Researcher: The target is the ascorbate-specific PTS system EIIA component from Lacrimispora: MSIINEKCIALRLDASDAQEGIVKAGQVLLQEGYIRQEYIDAMLKNFEKNGPYFAIAPGFAMPHARPEDGVIQSGISLITLKTPVPFGSSNDPVKLIMALATSSDNEHLEFMTKIAGILGKEQVIERLYQCMTADEAMSIINND

The starting nanobody, numbered sequentially, is: EVQLVESGGGLVQAGGSLRLSCVASGITSELDGAAWYRQPPGNERDWVATIFVTVTIYADSVKGRFTVSRDNAKNTLYLQMNSLEPEDTATYYCWDWASIIWGQGTLVTVSS

Modelled complex:
């Protein structure tokens, strides 16, 4: 199974703030049956409680919650924002958001390993941001 | 129950070095995704570095001076801090991606 479903890629979205960005990244997973609404609510609650802890590289955020917060099956969404937005982090403004849902600790390691492979690619955040089609993004994620 | 305990903080002169440790207990997986944050006095918590399996990412302000490493056998995350500056004074926290929890923090004071 591919790490990311092509239908979970949504490029050049509008978002007015960090919360809207998180919601839109989560809605991609919700619409494709990976999570329940409660998971989006949990991601927003984690952001409010802990601040922008998931903004871990310049321009990049990876919001997530726990498996019991409403994960149906493990998956990742990828969205880009037409206009980057501040999350309140030294990594602002954020322009690429990857929402992560994992249904178990064992799957967590598998997904983290594949995400690490993506993040290790040269200039990958900017390259993904420049994508105009899901096929372009999938090529960078899977092949490079 | 997952717990993170930071240690290794203290008083050090500018130009000096410290090594911080973060020991995790109660985890069901290794510390595959973890991060260091710091909170300077009177300021908000700020990101320092992330380790994501084999990838490390650093804030510009610490690149070349700080190194994150991990010892999976001990469930321990390390932060090696070299060439310390007074601006590095802060309480340092580790954070676990899987459990979404923070440690209690360890204070680093860098005197001029």
């Amino acid at each position: 199974m591919s790490i990311i479903n092509e239908k979970c890629i949504a490029l050049r979205l509008d978002a007015s703030d960090a919360q809207e960005g998180i919601v839109k990244a989560g809605q991609v997973l919700l619409q494709e049956g990976y999570i329940r609404q409660e998971y989006i609510d949990a991601m927003l609650k984690n952001f409010e409680k802990n601040g922008p802890y998931f903004a871990i590289a310049p321009g990049f955020a990876m919001p997530h919650a726990r498996p019991e917060d409403g994960v149906i099956q493990s998956g990742i969404s990828l969205i880009t924002l037409k206009t980057p937005v501040p999350f309140g982090s030294s990594n602002d403004p954020v322009k690429l958001i990857m929402a992560l849902a994992t249904s178990s600790d064992n799957e967590h390691l598998e997904f983290m390993t594949k995400i690490a492979g993506i993040l290790g690619k040269e200039q990958v955040i900017e390259r993904l941001y420049q994508c105009m089609t899901a096929d372009e993004a999938m090529s960078i994620i899977n092949n490079d | 129950e997952v717990q993170l305990v930071e240690s290794g903080g203290g008083l050090v002169q500018a130009g000096g070095s410290l090594r911080l440790s973060c020991v995790a207990s109660g985890i069901t997986s290794e510390l595959d995704g973890a991060a260091w944050y710091r909170q300077p006095p009177g300021n908000e918590r700020d990101w320092v570095a992330t380790i994501f399996v084999t990838v490390t990412i650093y804030a510009d302000s610490v690149k070349g001076r700080f190194t994150v490493s991990r010892d999976n056998a001990k469930n321990t995350l390390y932060l090696q801090m070299n060439s310390l500056e007074p601006e590095d004074t802060a309480t340092y926290y580790c954070w676990d991606w899987a459990s979404i929890i923070w440690g209690q923090g360890t204070l680093v004071t860098v005197s001029s």

Modeller: Every structure, gain and loss discussed here is a computational estimate rather than a measurement.

Researcher: Is the D32Y/G33D variant predicted to bind more strongly than the starting design?

Modeller: No, far more weakly. In CDR1, Y32 keeps the aspartate's contact with target L109, while D33 adds a hydrogen bond to target H108. But binder T28 loses its bond to target D105, so the added bulk may disturb the loop.

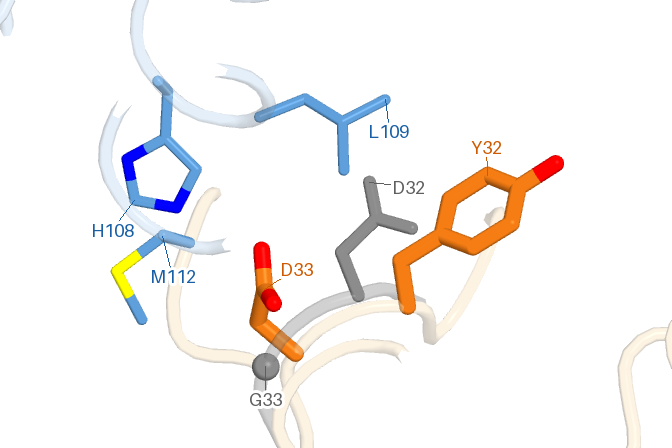
G33D and D32Y beside target H108, L109 and M112, with old side chains gray, new ones orange and target residues blue. Only one of the repeated predictions is pictured each time, with dashes for its possible hydrogen bonds; the text counts only contacts that most of the models share.

Researcher: Does T50V/V53F/S99Y bind less well in the model?

Modeller: Yes, much less well, with no reliable placement. In CDR2, T50 originally touches target I56, and V53 meets helical M112 and A116, where phenylalanine may be too large. CDR3's S99 only grazes target R66.

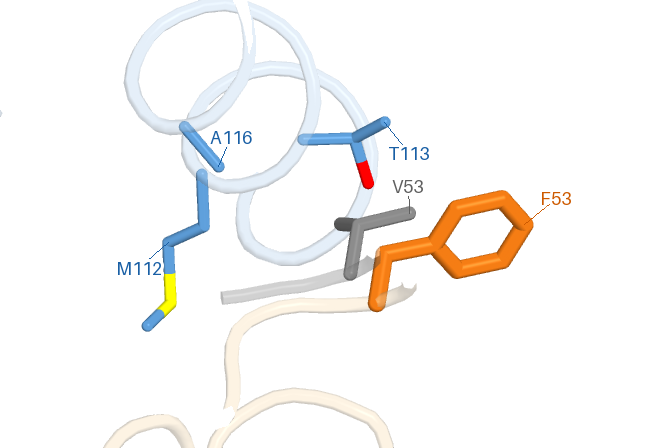
V53F with target M112, T113 and A116.

Researcher: Does D32E/I100R tighten or loosen the modelled complex?

Modeller: It loosens it greatly, leaving the binder's position uncertain. CDR3's I100 lies against target Y53, H64, A65 and R66, so an arginine there might be repelled by R66. Lengthening the acid beside target L109 could also contribute.

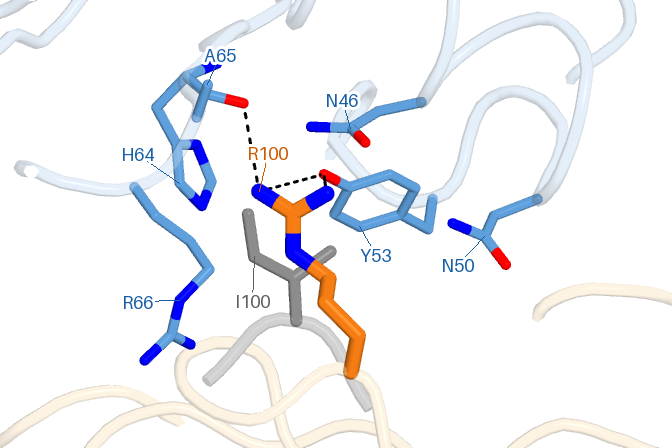
I100R with target Y53, H64, A65 and R66.

Researcher: Would W97Y/S99L be expected to mature affinity?

Modeller: No, predicted affinity erodes. CDR3's W97 spans target F54, I56, M62, H64 and M112, and tyrosine gives up F54 and M62. L99, like the serine, hardly reaches target R66, so its greasy side chain finds little to cover.

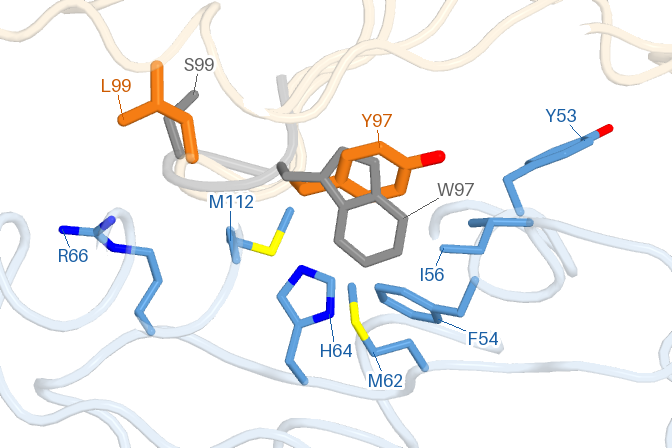
W97Y and S99L with target F54, I56, M62, H64, R66 and M112.

Researcher: Does T50N/F52Y/I100L do anything to predicted binding?

Modeller: Yes, it weakens it sharply, and no dependable complex emerges. CDR2's F52 sits among target I56, M62, M112, I115 and A116, a nonpolar patch that may not welcome a hydroxyl. The other replacements could matter too.

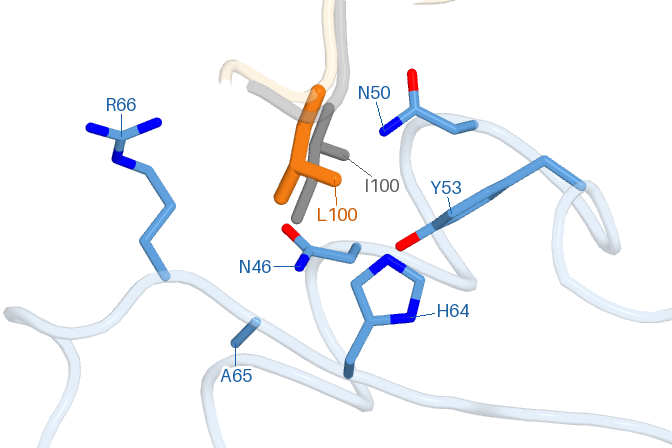
I100L with target Y53, H64, A65 and R66.

Researcher: Is F52S/V53I a stronger binder in the model?

Modeller: No, far weaker, again without a trustworthy placement. Serine probably leaves that nonpolar patch uncovered, while isoleucine adds bulk against target M112 and A116.

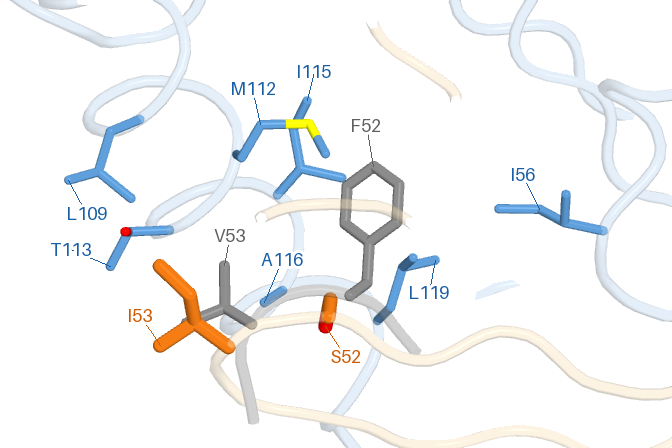
F52S and V53I laid onto the earlier design's pose, near target I56, M112 and A116.

Researcher: Is G33I/W97Y predicted to bind less well?

Modeller: Yes, less well. I33 rests against target M112, which glycine scarcely reaches. Y97 gains hydrogen bonds to target H64 and the M62 backbone but loses F54 and I56. Both variants with Y97 fall short, though neither isolates it.

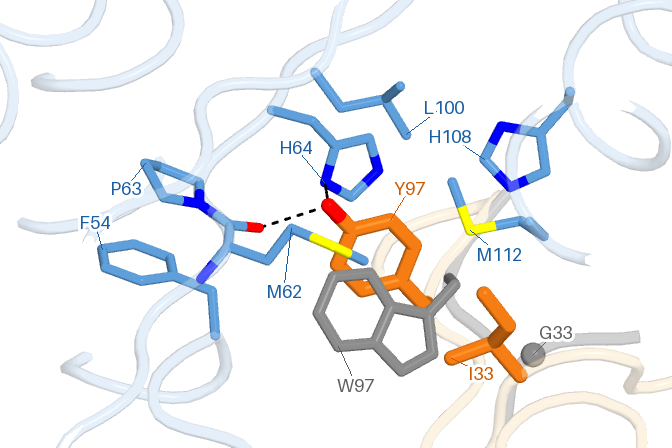
W97Y and G33I with target F54, M62, H64 and M112.

Researcher: Does W95Q/I100S tighten or loosen the computed complex?

Modeller: It loosens it. In CDR3, Q95 still touches target Y53, though without tryptophan's broad ring. S100 hydrogen-bonds to that tyrosine but no longer reaches target H64, A65 or R66, probably a poor trade. The starting design remains the working design.

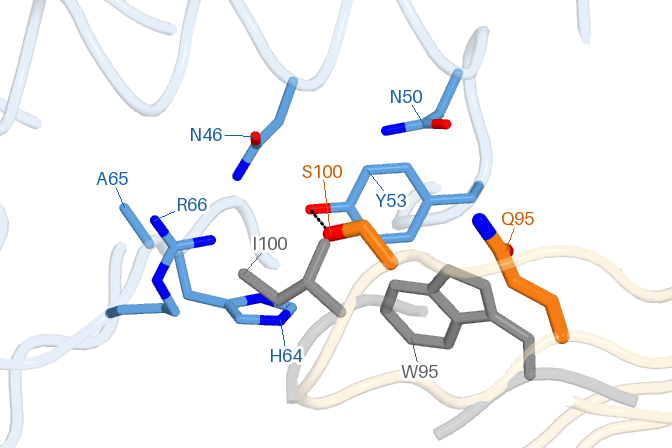
I100S and W95Q with target Y53, H64, A65 and R66.

Researcher: Would F52I/I57F/I100E count as affinity-maturing in the model?

Modeller: Yes, predicted affinity improves, and this becomes the working design. E100 trades some nonpolar contact for hydrogen bonds to target N46 and H64, plausible partners for a carboxylate. In CDR2, F57 extends beyond target A57 to L119, while the smaller I52 keeps M112 and A116. Binder D32 also gains bonds to target H108 and the L109 backbone. The credit cannot be divided among the replacements.

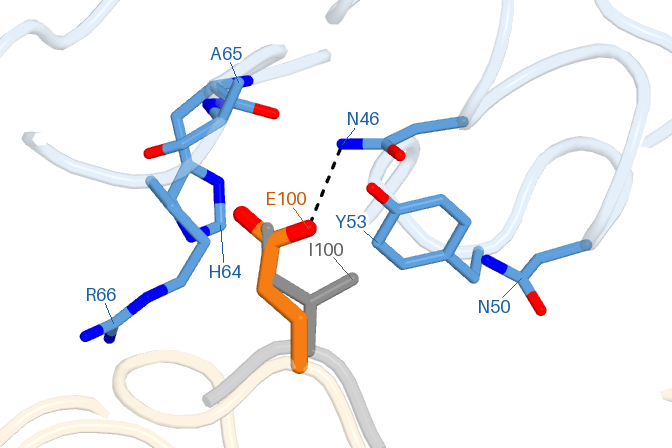
I100E with target N46, N50, Y53 and H64.

Researcher: Does W97H/A98Y/S99R affect predicted binding at all?

Modeller: Yes, it strengthens it, and all three enter the working design. The compact H97 keeps target I56, M62 and H64 and adds a hydrogen bond to the M62 backbone. Y98 reaches further than alanine, lying against target R66 and H108 and bonding to D105, which may reward a ring with a polar tip. R99 stays peripheral, and binder E100 gains a bond to target N50.

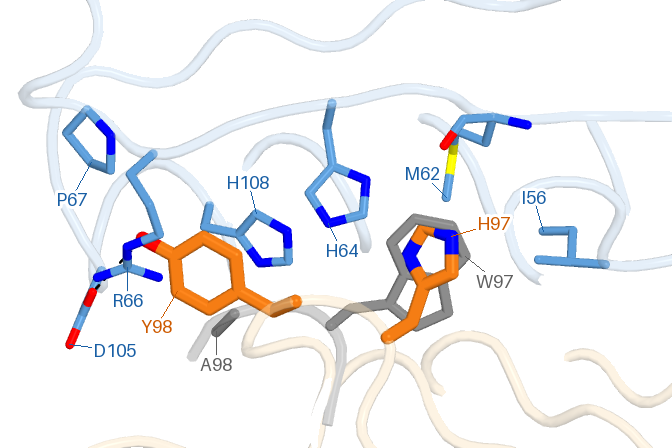
W97H and A98Y with target I56, M62, H64, R66, D105 and H108.

Researcher: Is E30V/T54D expected to bind more strongly than the working design?

Modeller: Yes, more strongly, so both are carried forward. In CDR1, valine replaces a charged side chain against target L109, plausibly a better match for leucine. CDR2's D54 just brushes target A116, where threonine has no consistent contact, and binder V53 now touches target T113.

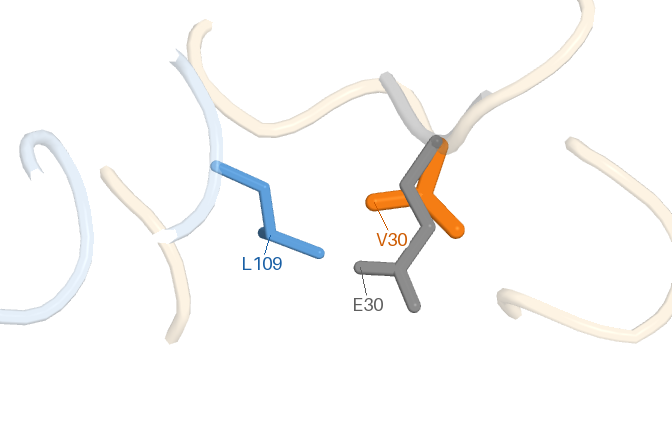
E30V with target L109.

Researcher: Does V30I/V55I/F57K bind less well in the prediction?

Modeller: Yes, much less well. I30 loses steady contact with target L109, while CDR2's I55 keeps valine's partners, target A116, L119 and G120. K57 bonds to the L119 backbone but leaves A57, and a charged chain may cover this nonpolar surface poorly.

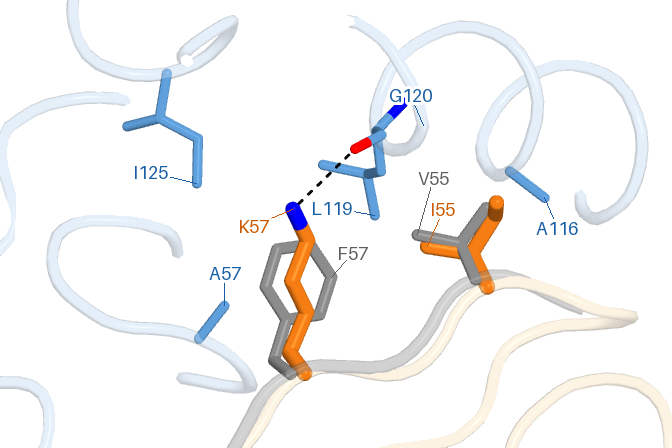
V55I and F57K with target A57, A116, L119 and G120.

Researcher: Does V30H/V53D/Y98N tighten or loosen the modelled complex?

Modeller: It loosens it severely, with no convincing arrangement. Polar groups replace the valines facing target L109 and M112, and asparagine probably cannot span R66, D105 and H108 as tyrosine does.

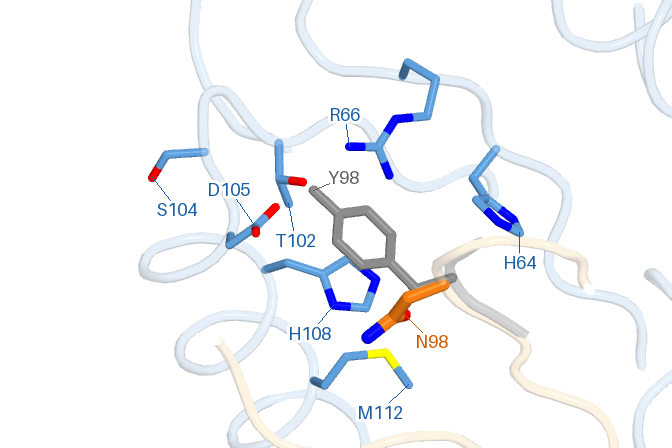
Y98N laid onto the earlier design's pose, near target R66, D105 and H108.

Researcher: Would D32V/V53Y/Y98L be predicted to mature affinity?

Modeller: No, it erodes the estimate badly. Neither new aliphatic side chain can hydrogen-bond: V32 loses the bonds to target H108 and the L109 backbone, and L98 the bond to D105. The binder's new Y53 keeps target T113 but loses M112 and A116.

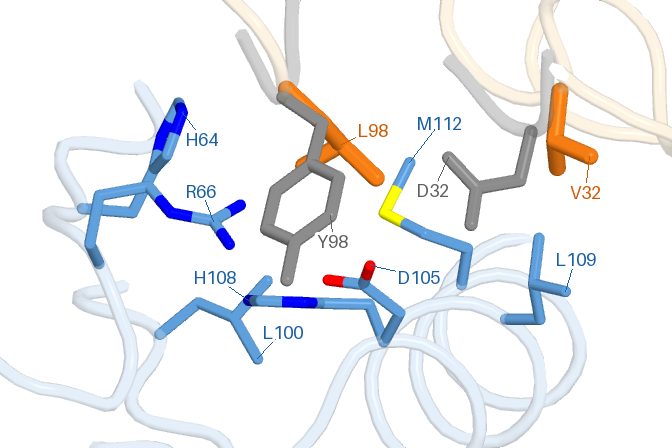
Y98L and D32V with target H64, D105, H108, L109 and M112.

Researcher: Does F57V/Y98D do anything to computed binding?

Modeller: Yes, it weakens it. V57 loses target L119 and hardly meets A57, probably being too short. D98 bonds to target H108 but gives up R66 and D105, while binder D32 loses its own bond to H108, suggesting the acids compete.

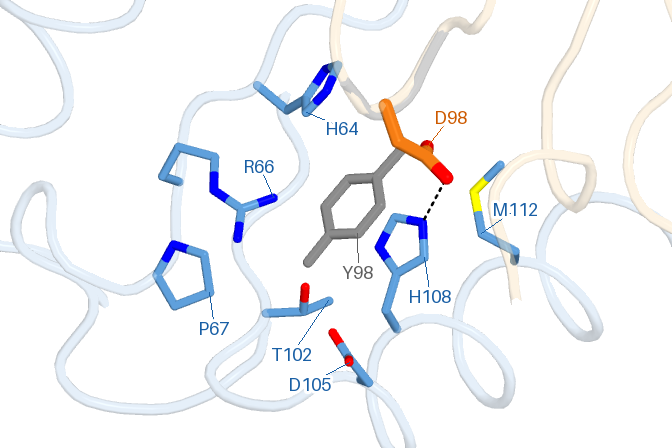
Y98D with target H64, R66, D105 and H108.

Researcher: Is I52V/D54N/F57K a stronger binder in the model?

Modeller: No, far weaker. V52 exchanges target I56 for L119, and N54 remains marginal beside A116. K57 keeps target A57 and L119 this time and adds a backbone bond, so the contacts do not explain so large a drop.

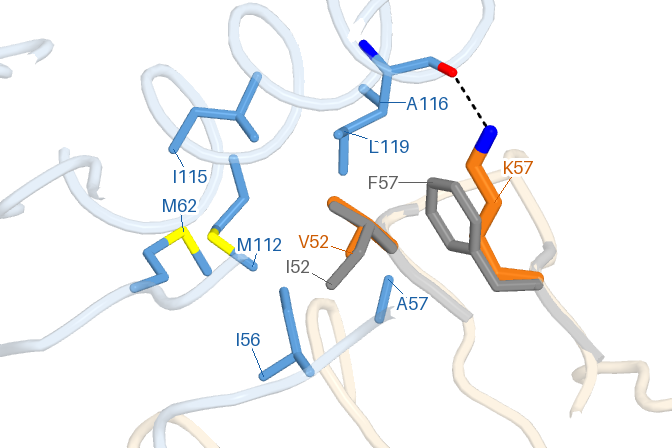
I52V and F57K with target I56, A57, A116 and L119.

Researcher: Is D54L/V55L/E100Y predicted to bind less well?

Modeller: Yes, less well. L54 finds no stable partner, and L55 adds nothing to valine's contacts. Y100 occupies glutamate's site and bonds to target H64, but forfeits the bonds to N46 and N50, which may be worth more.

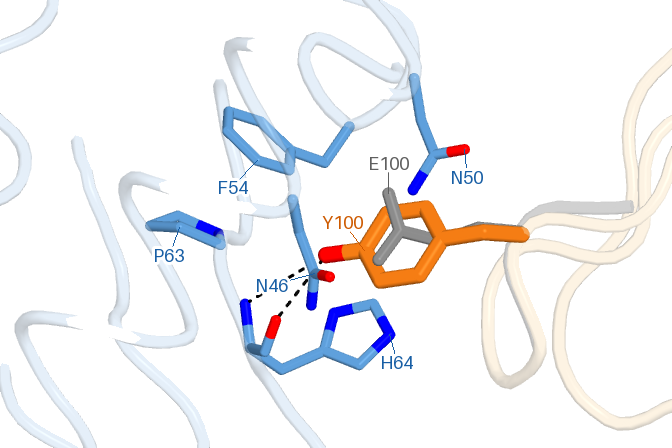
E100Y with target N46, N50, F54 and H64.

Researcher: Does I52V/V53N/Y98T tighten or loosen the computed complex?

Modeller: It loosens it greatly, and the binder shifts. V52 loses target I56 and A116, while N53 swaps valine's nonpolar contacts for a bond to target T113. T98 loses target H108 and the D105 bond, and binder D32's hydrogen bonds disappear. Smaller side chains may no longer hold the binder against the helix.

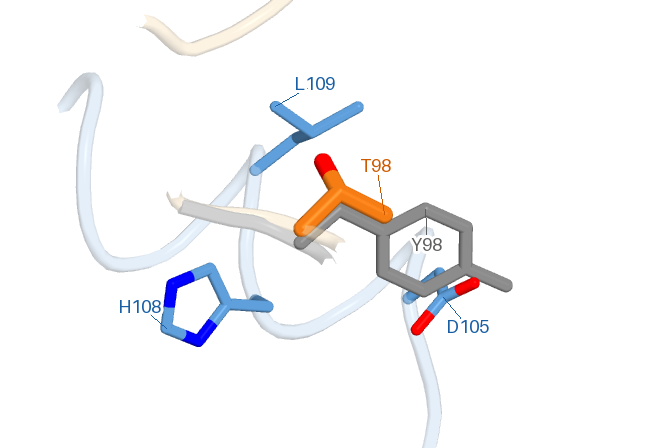
Y98T with target D105, H108 and L109, the old binder laid onto the new pose.

Researcher: Which design is best overall?

Modeller: The one carrying E30V/F52I/T54D/I57F/W97H/A98Y/S99R/I100E. It is predicted to bind far better than the start, with a confidently modelled interface: EVQLVESGGGLVQAGGSLRLSCVASGITSVLDGAAWYRQPPGNERDWVATIIVDVTFYADSVKGRFTVSRDNAKNTLYLQMNSLEPEDTATYYCWDHYREIWGQGTLVTVSS

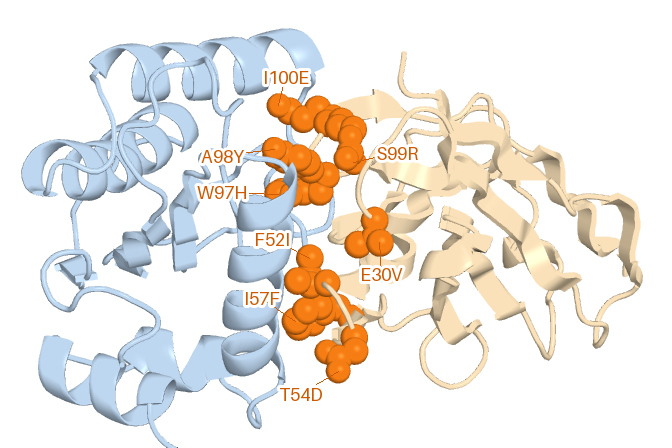
The final complex, target pale blue and binder pale orange, with side chains that differ from the start as orange spheres.

Researcher: What does this target want from a binder?

Modeller: The predictions favor nonpolar cover along the target's helical face from L109 to L119, supplied by binder V30, I52, V53, V55 and F57. Size appears to matter: every variant replacing V53 fares far worse, even with isoleucine.

Around that face, they favor well-placed polar groups: binder D32 for target H108 and the L109 backbone, H97 for the M62 backbone, Y98 for D105, and E100 for N46 and N50. Binder Y37, W95 and W102 surround target Y53, while positions 54 and 99 make little direct contact.

They disfavor lysine at binder position 57, valine or serine at 52, tyrosine at 97, and giving up D32, Y98 or E100. A new hydrogen bond often accompanies weaker predicted binding when existing contacts are lost. Since every step combines replacements, these individual preferences remain inferences.